The target surface covered by this binder is a patch of beta strands bearing leucine and isoleucine side chains, bordered by loops and helical segments with several acidic residues. It belongs to ubiquitin-related modifier 1 from Agaricomycotina. The minibinder, 63 residues long, lays two helices across it.

Target sequence: MSTLLLSLKIEFSGGLELLFSNQRSHRVQIPSIVPIDNSTSPSAAVPASDISMDLPTSPQSTDTGKTKAADITYLMYYLRDHLLKERVELFMEGGTVRPGILVLINDTDWELEGEGEYILKDRDEVVFISTLHGG

Starting binder sequence: PSPLERRILRLQREILEAFARLRELNRIVKAGGGDAPAAYREQQRLIVTFRDLLRQLEEALAQ

Structure prediction before any mutation:
Amino acid sequence: MSTLLLSLKIEFSGGLELLFSNQRSHRVQIPSIVPIDNSTSPSAAVPASDISMDLPTSPQSTDTGKTKAADITYLMYYLRDHLLKERVELFMEGGTVRPGILVLINDTDWELEGEGEYILKDRDEVVFISTLHGG
Amino acid sequence: PSPLERRILRLQREILEAFARLRELNRIVKAGGGDAPAAYREQQRLIVTFRDLLRQLEEALAQ
């Protein structure tokens, strides 16, 4: 709670790294408290990434007065908006990860940790692994 | 098929099988019964194997 910024280690593999500049490991800093976008996920007038994916949402876009603790759902949209270079449909579907992606939070399957509602902690390691490698 | 092609097909199959098993192990762990600790340990070992299979597949595809 005392940490204003979370420093996270994000890893992609199984082909997902190709969508993220062909880089497996990323260090990401996000606020521990983030805006809630209750009706939409706008790209925001605030520090929007130039990530070109056409879902114009960023949980960190506009401070509308309501906030939440940063969770995996926020992180996924942050990754889409700031790091993802192409083909969002291979990473996300329907507000969650694409079917066939394994998500690990500190070496534990995210399904055991609350999935998108898991509250991120400083120095968490989050791994996204696709099982559908495009040969 | 060539030996390389056979290896790639085997790796792809093993990866999909491991993923399916990881999903089943999640169900067992979430049920919380007496089998949950053992299922969690098996899942942790399987995740290591799964990541290694992916690495091997990437190597094979790069040849």

All structures and binding outcomes here are computed predictions, not laboratory measurements. Each mutant carries one swap in the binder and is compared with the template, meaning the best design so far.

What happens with L61Q, near the end of the second helix, where the binder's Leu61 rests against the target's His133?

Result: The mutant scores about level with the template, which stays in place. Gln61 finds no lasting partner on the target, so the leucine's contact probably contributes little.

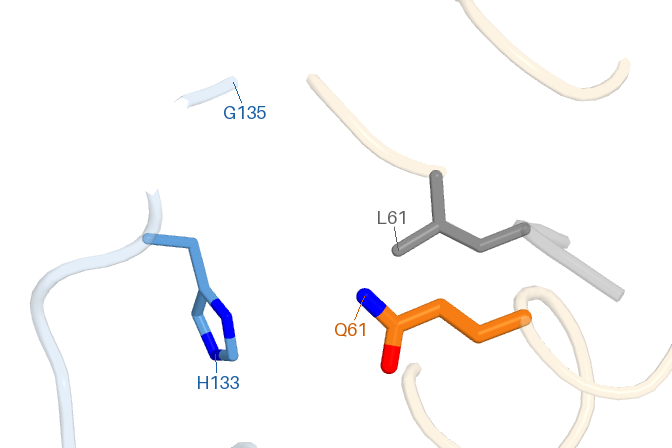
L61Q is shown with the old side chain in gray, the new one in orange, and target residues His133 and Gly135 in blue. Here and below, any dashes link polar atoms that lie close in one sampled model; a bond that most other predictions lack is treated as absent in the text.

In the first helix, the binder's Asn26 lies against the target's Asp109 and Glu111 and hydrogen-bonds to both. How does N26Y fare?

Result: This mutant is predicted to bind far more weakly and is set aside. It has no reliable placement on the target, so its contacts are unknown. A tyrosine ring may simply be too large for the space that asparagine occupies.

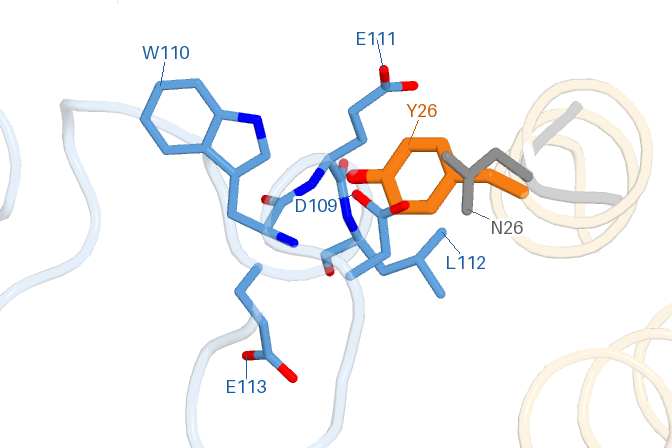
N26Y is laid onto the template's pose beside target residues Asp109, Trp110, Glu111 and Leu112.

The binder's Arg51, in the second helix, forms a salt bridge with the target's Glu11 and leans on its Ile129. What does R51K do?

Result: Predicted binding is about the same, and the template keeps arginine. Lys51 gives up both contacts and pairs with the target's Asp107, so one salt bridge may be standing in for another.

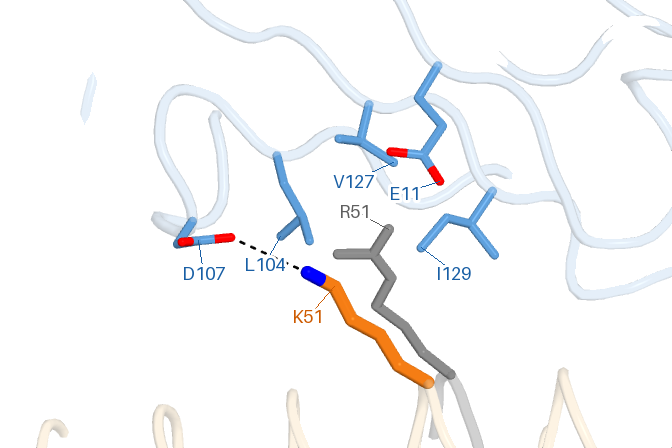
R51K appears with target residues Glu11, Leu104, Asp107 and Ile129.

What follows from I47P, given that the binder's Ile47 sits within the second helix and touches Leu104 on a target strand?

Result: The swap is predicted to impair binding and is dropped. The modelled complex is too uncertain to show new contacts. Proline lacks the backbone amide hydrogen that a helix relies on, so it may distort the helix as well as removing a nonpolar contact.

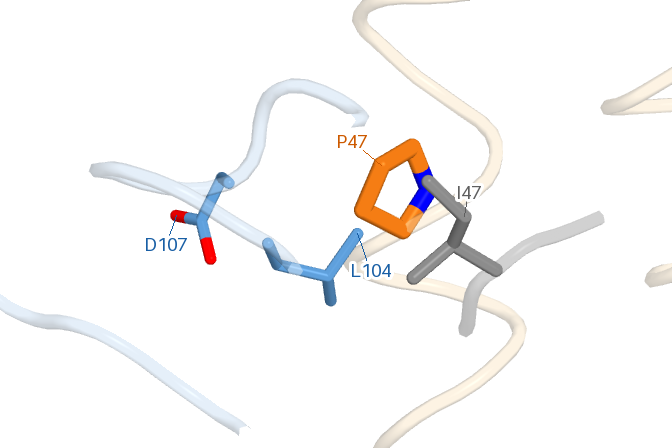
I47P is drawn beside target residues Leu104 and Asp107.

From the first helix, the binder's Arg23 makes salt bridges to the target's Asp109 and Glu111. Where does R23A rank?

Result: It scores below the template and goes no further. No dependable bound arrangement emerges, but alanine is short and uncharged, and the likely cost is the loss of a positive partner for these acids.

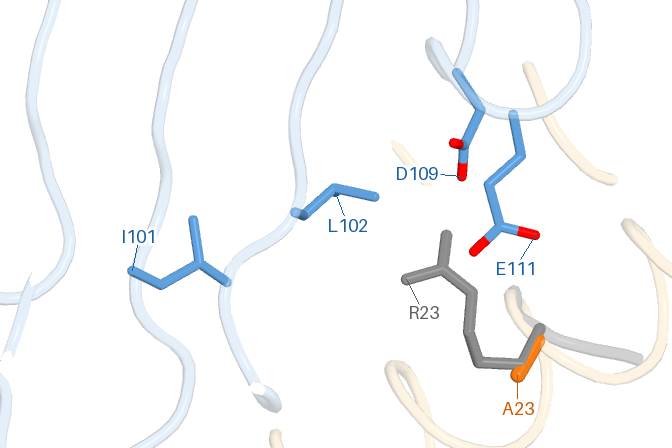
R23A is shown with target residues Leu102, Asp109 and Glu111.

The binder's Glu58, in the second helix, has mixed surroundings: it forms a salt bridge with the target's Arg24 but lies near the like charge of the target's Glu17. What comes of E58V?

Result: This mutant is expected to be a weaker binder, so glutamate stays. Its position on the target is uncertain. Valine removes attraction and repulsion together, and the outcome suggests that the attraction matters more.

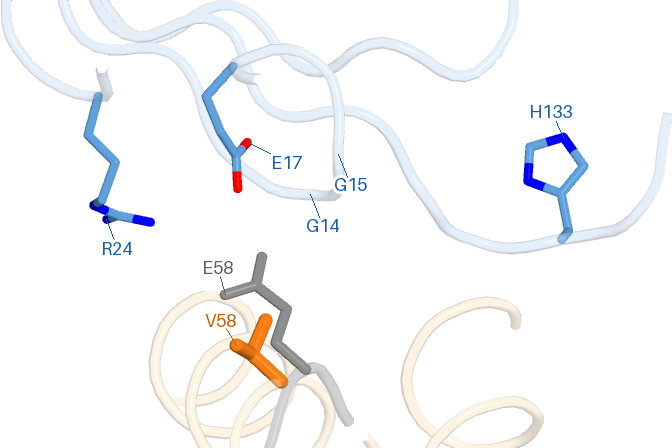
E58V is drawn with target residues Gly14, Glu17 and Arg24.

And what of R23K, which puts lysine in place of the binder's first-helix arginine, with its salt bridges to the target's Asp109 and Glu111?

Result: The mutant is expected to be a much stronger binder and becomes the template. Lys23 keeps both salt bridges and also lies against the target's Glu111. Its compact charged tip may fit these acids better than arginine's broad, flat one, although the change in contacts is modest for so large a gain.

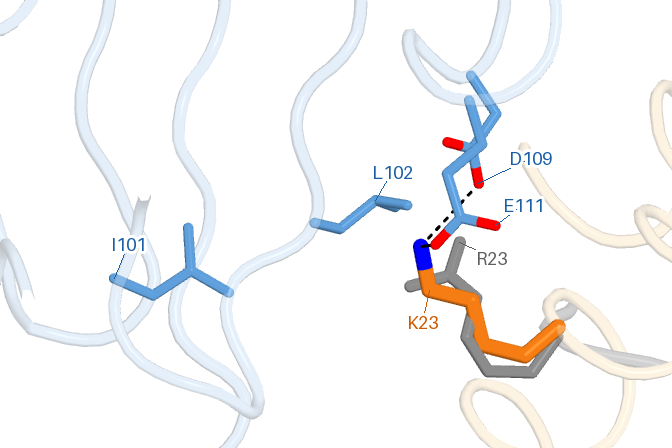
R23K appears with target residues Ile101, Leu102, Asp109 and Glu111.

In the second helix, the binder's Leu54 meets Ile129 on a target strand. With Lys23 now in the binder, what does L54V do?

Result: It is predicted to improve binding greatly, so the template now carries both R23K and L54V. Val54 touches the same Ile129, and the contacts alone do not explain the gain. One possibility is that a shorter nonpolar side chain lets the helix settle more comfortably against the strand.

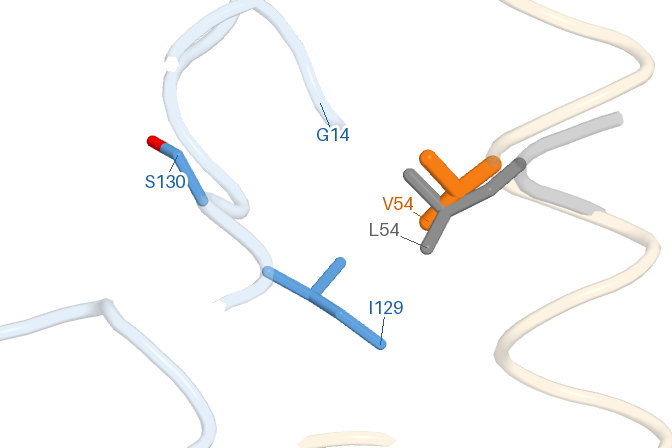
L54V is shown near target residues Gly14, Ile129 and Ser130.

The binder's Gln44, in the second helix, hydrogen-bonds to the backbone of the target's Asp107. How does Q44E, which turns the amide into an acid, compare?

Result: The two designs score about alike, and the template is unchanged. Glu44 makes no persistent contact with the target. A charged carboxylate cannot donate a hydrogen bond as the amide can, but this bond appears to be dispensable.

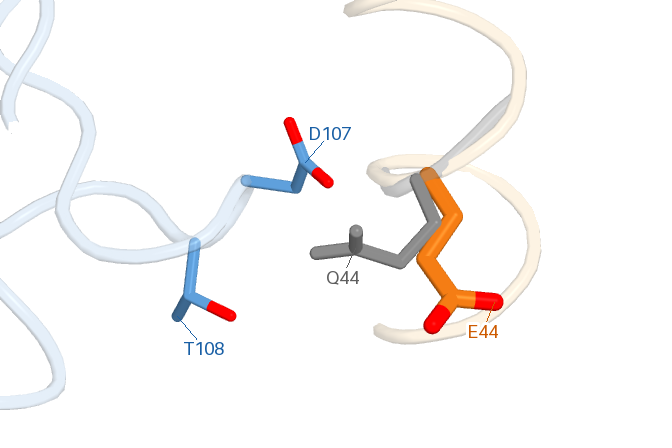
Q44E is drawn beside target residues Asp107 and Thr108.

Next door, the binder's Gln43 only grazes the target's Asp109 and Leu112. What is the effect of Q43M?

Result: The mutant is predicted to bind more weakly and is not kept. Met43 does settle against the target's Leu112, so the contacts do not account for the loss. A flexible nonpolar side chain may be a poor neighbour for the charged Asp109.

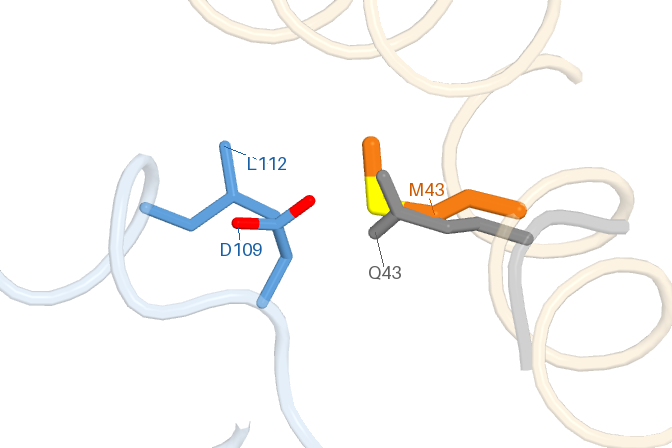
Q43M appears with target residues Asp109 and Leu112.

The binder's Leu22, in the first helix, rests on Leu102 of a target strand. Where does L22D land?

Result: It ranks roughly even with the template, which retains leucine. Asp22 loses the nonpolar contact and brings a negative charge close to the target's Asp109. Both changes would ordinarily be unfavorable, and the contacts leave it unclear why they are tolerated.

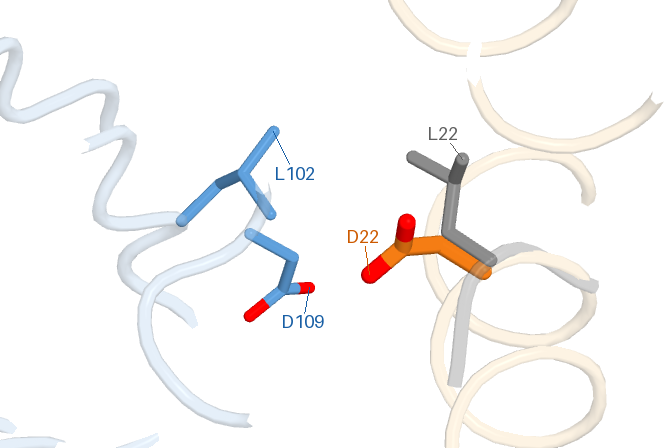
L22D is shown with target residues Leu102 and Asp109.

What about Q43D, a shorter, acidic replacement for the binder's second-helix glutamine that brushes the target's Asp109 and Leu112?

Result: Expected binding hardly moves, and the swap is not carried forward. Asp43 sits near the like charge of Asp109. Elsewhere, the binder's Arg51 gains contact with the target's Leu104, while the binder's Tyr40 loses its hydrogen bond to the target's Thr108. These shifts may offset one another, or a small polar residue may simply be easy to accommodate here.

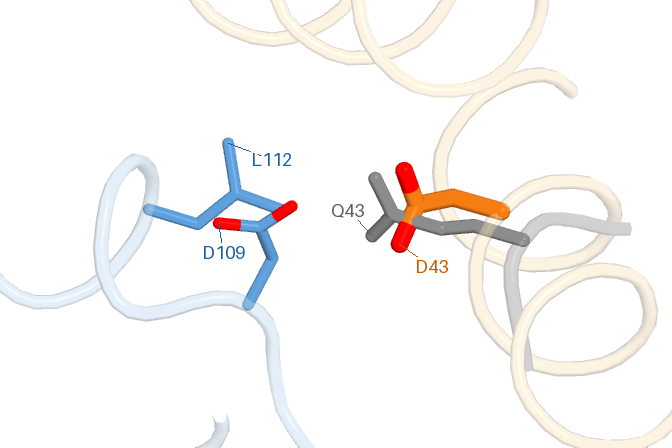
Q43D is drawn next to target residues Asp109 and Leu112.

In the current template, the binder's Glu58 hydrogen-bonds to the backbone of the target's Gly14, besides pairing with its Arg24 and lying near its Glu17. How does E58L fare?

Result: It scores far below the template and is discarded. The prediction offers no trustworthy placement from which to read contacts. Leucine, like valine, can supply neither the salt bridge nor the side-chain hydrogen bond, which suggests that this part of the target needs a polar partner.

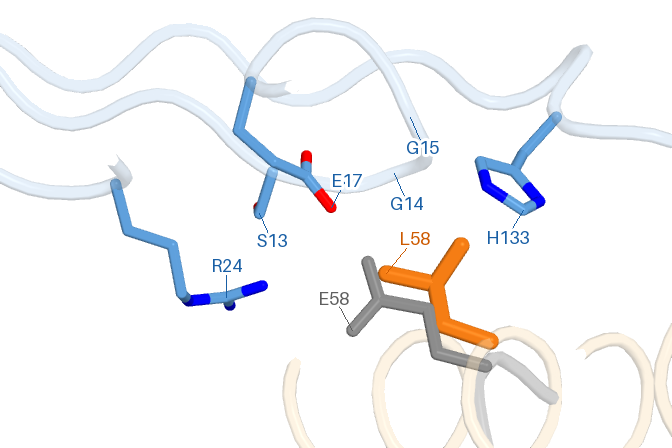
E58L is laid onto the template's pose beside target residues Gly14, Glu17 and Arg24.

The binder's Asn26 now touches the target's Leu112, along with its hydrogen-bond partners Asp109 and Glu111. What happens when N26G removes this first-helix side chain?

Result: The mutant is predicted to bind about as tightly, and asparagine remains. Gly26 only skims the target's Glu111 and Leu112. The binder's Arg51 picks up the target's Leu104, and the binder's Tyr40 no longer bonds to the target's Thr108. The asparagine's hydrogen bonds seem not to be essential, which fits the idea that tyrosine's trouble is its size.

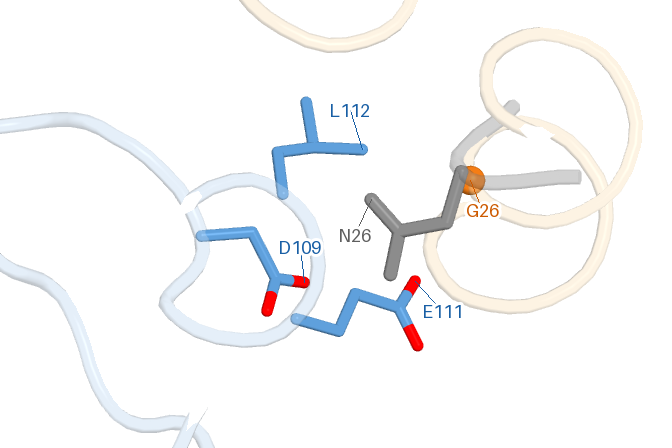
N26G appears with target residues Asp109, Glu111 and Leu112.

The binder's Ala38, early in the second helix, has no regular contact with the target. What does A38E bring?

Result: There is no appreciable change in predicted binding, and the template stands. Glu38 also stays clear of the target, so its charge probably meets mostly solvent.

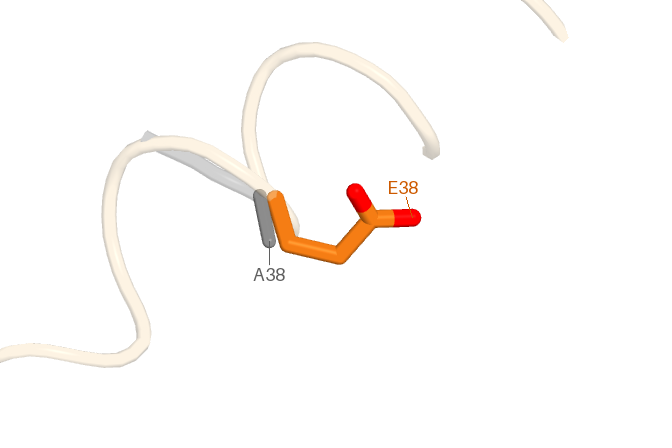
A38E is shown with no target residue close enough to be drawn.

In this template, the binder's Arg51 reaches from the second helix to form salt bridges with the target's Glu11 and Asp107, and it leans on Ile129. How does R51K do in this setting?

Result: It again scores on a par with the template and is not adopted. Lys51 holds only the salt bridge to Asp107. A positive charge near that acid may be enough, though no uncharged residue is tried here to show whether even that is needed.

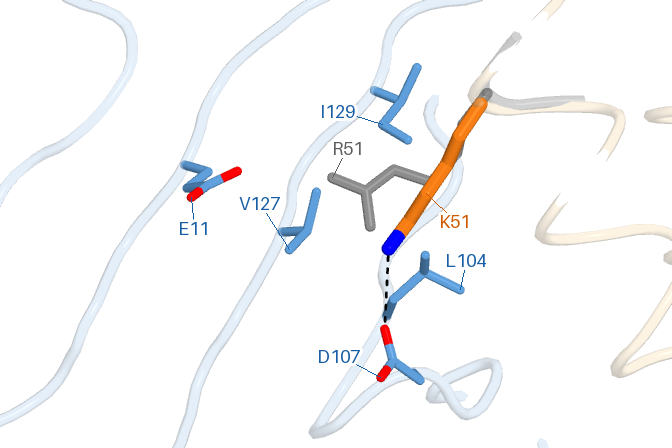
R51K is drawn with target residues Glu11, Leu104, Asp107 and Ile129.

What if Q43Y places an aromatic ring where the binder's Gln43 lightly meets the target's Asp109 and Leu112?

Result: The swap is predicted to impair binding severely and is dropped. Tyr43 presses against Asp109 and hydrogen-bonds to it, while the binder's Tyr40 loses its bond to the target's Thr108. That bond also disappears in mutants that score level, so its loss is unlikely to be the whole cause. Taken with methionine and aspartate, the outcome suggests that bulkier, less polar side chains fit poorly here, even when they add contacts.

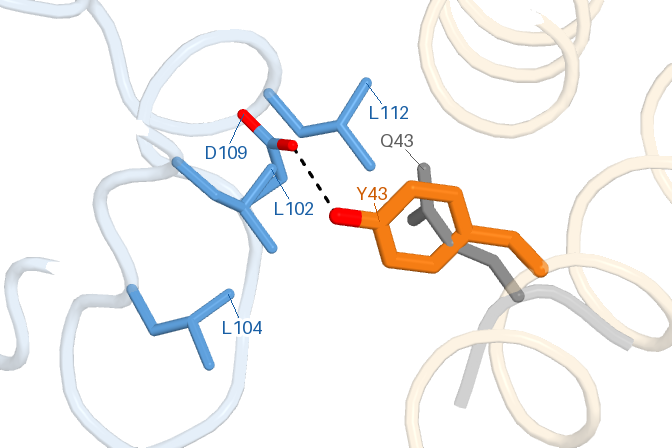
Q43Y is shown among target residues Leu102, Leu104, Asp109 and Leu112.

Back in the first helix, the binder's Asn26 hydrogen-bonds to the target's Asp109 and Glu111 and touches its Leu112. Where does N26T rank?

Result: It is expected to be a comparable binder, and the template does not change. Thr26 keeps a hydrogen bond to Asp109 and lies against Glu111 and Leu112, while the binder's Lys30 stops resting on the target's Glu111. Small and polar, threonine plausibly fills much the same role as asparagine.

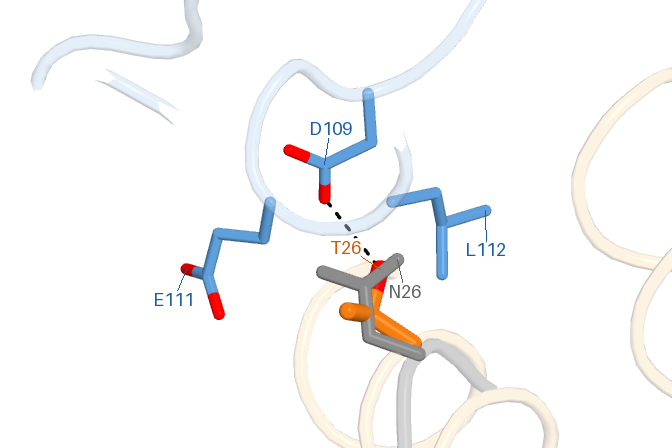
N26T appears beside target residues Asp109, Glu111 and Leu112.

Valine has threonine's shape without the hydroxyl. What does N26V do in place of that same asparagine and its hydrogen bonds to the target's Asp109 and Glu111?

Result: Modelled binding stays much as it is, and the swap is left out. Val26 touches both acids without hydrogen-bonding to them. The binder's Lys30 loses contact with the target's Leu112, and the binder's Tyr40 loses its bond to the target's Thr108. Across the swaps at position 26, size seems to matter more than polarity.

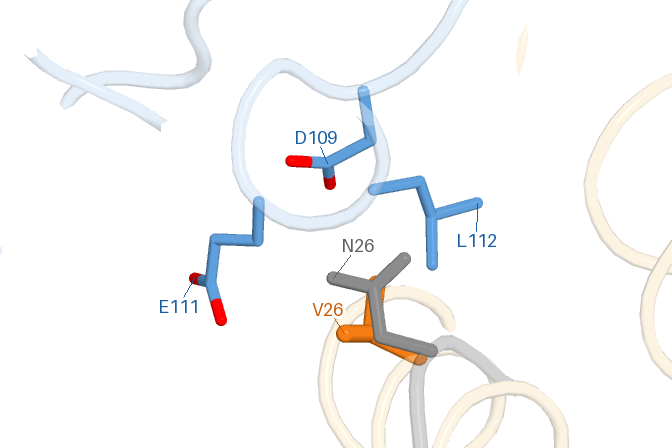
N26V is drawn with target residues Asp109, Glu111 and Leu112.

The best design overall carries R23K and L54V. It is predicted to bind far more tightly than the starting binder, and its interface is modelled with confidence.

Final binder sequence: PSPLERRILRLQREILEAFARLKELNRIVKAGGGDAPAAYREQQRLIVTFRDLVRQLEEALAQ

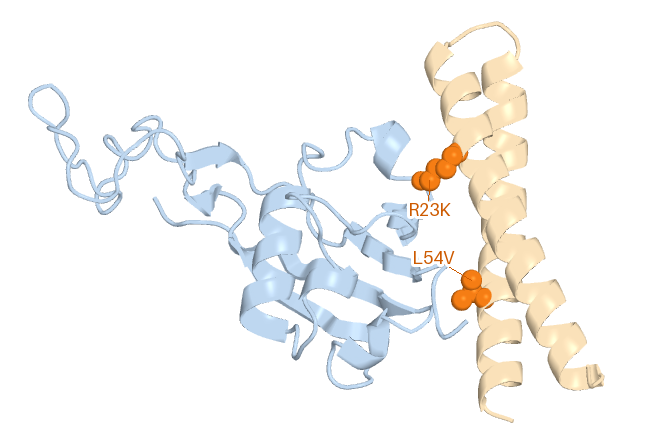
The whole final complex is shown with the target in pale blue, the binder in pale orange, and the side chains from R23K and L54V as orange spheres.

So what does this target want from a binder? The predictions favor a nonpolar centre with matched charges on either side. In the centre, the binder's Phe19, Ile47, Phe50 and Val54 cover the target's Leu102, Leu104, Ile129 and Thr131. Valine is strongly preferred to leucine at position 54, while the phenylalanines are never swapped, so their importance is inferred from contacts alone. On one side, binder position 23 calls for a positive charge facing the target's Asp109 and Glu111, with lysine well ahead of arginine. On the other, position 58 does best as glutamate, reaching the target's Arg24 and the backbone of its Gly14.

The predictions are more permissive elsewhere. Binder position 26 accepts small side chains, polar or not, position 51 takes arginine or lysine, and the swaps tried at 22, 38, 44 and 61 make little difference. They disfavor tyrosine at 26, methionine or tyrosine at 43, proline within the helix at 47, and replacing the charge at 23 or 58 with a nonpolar side chain.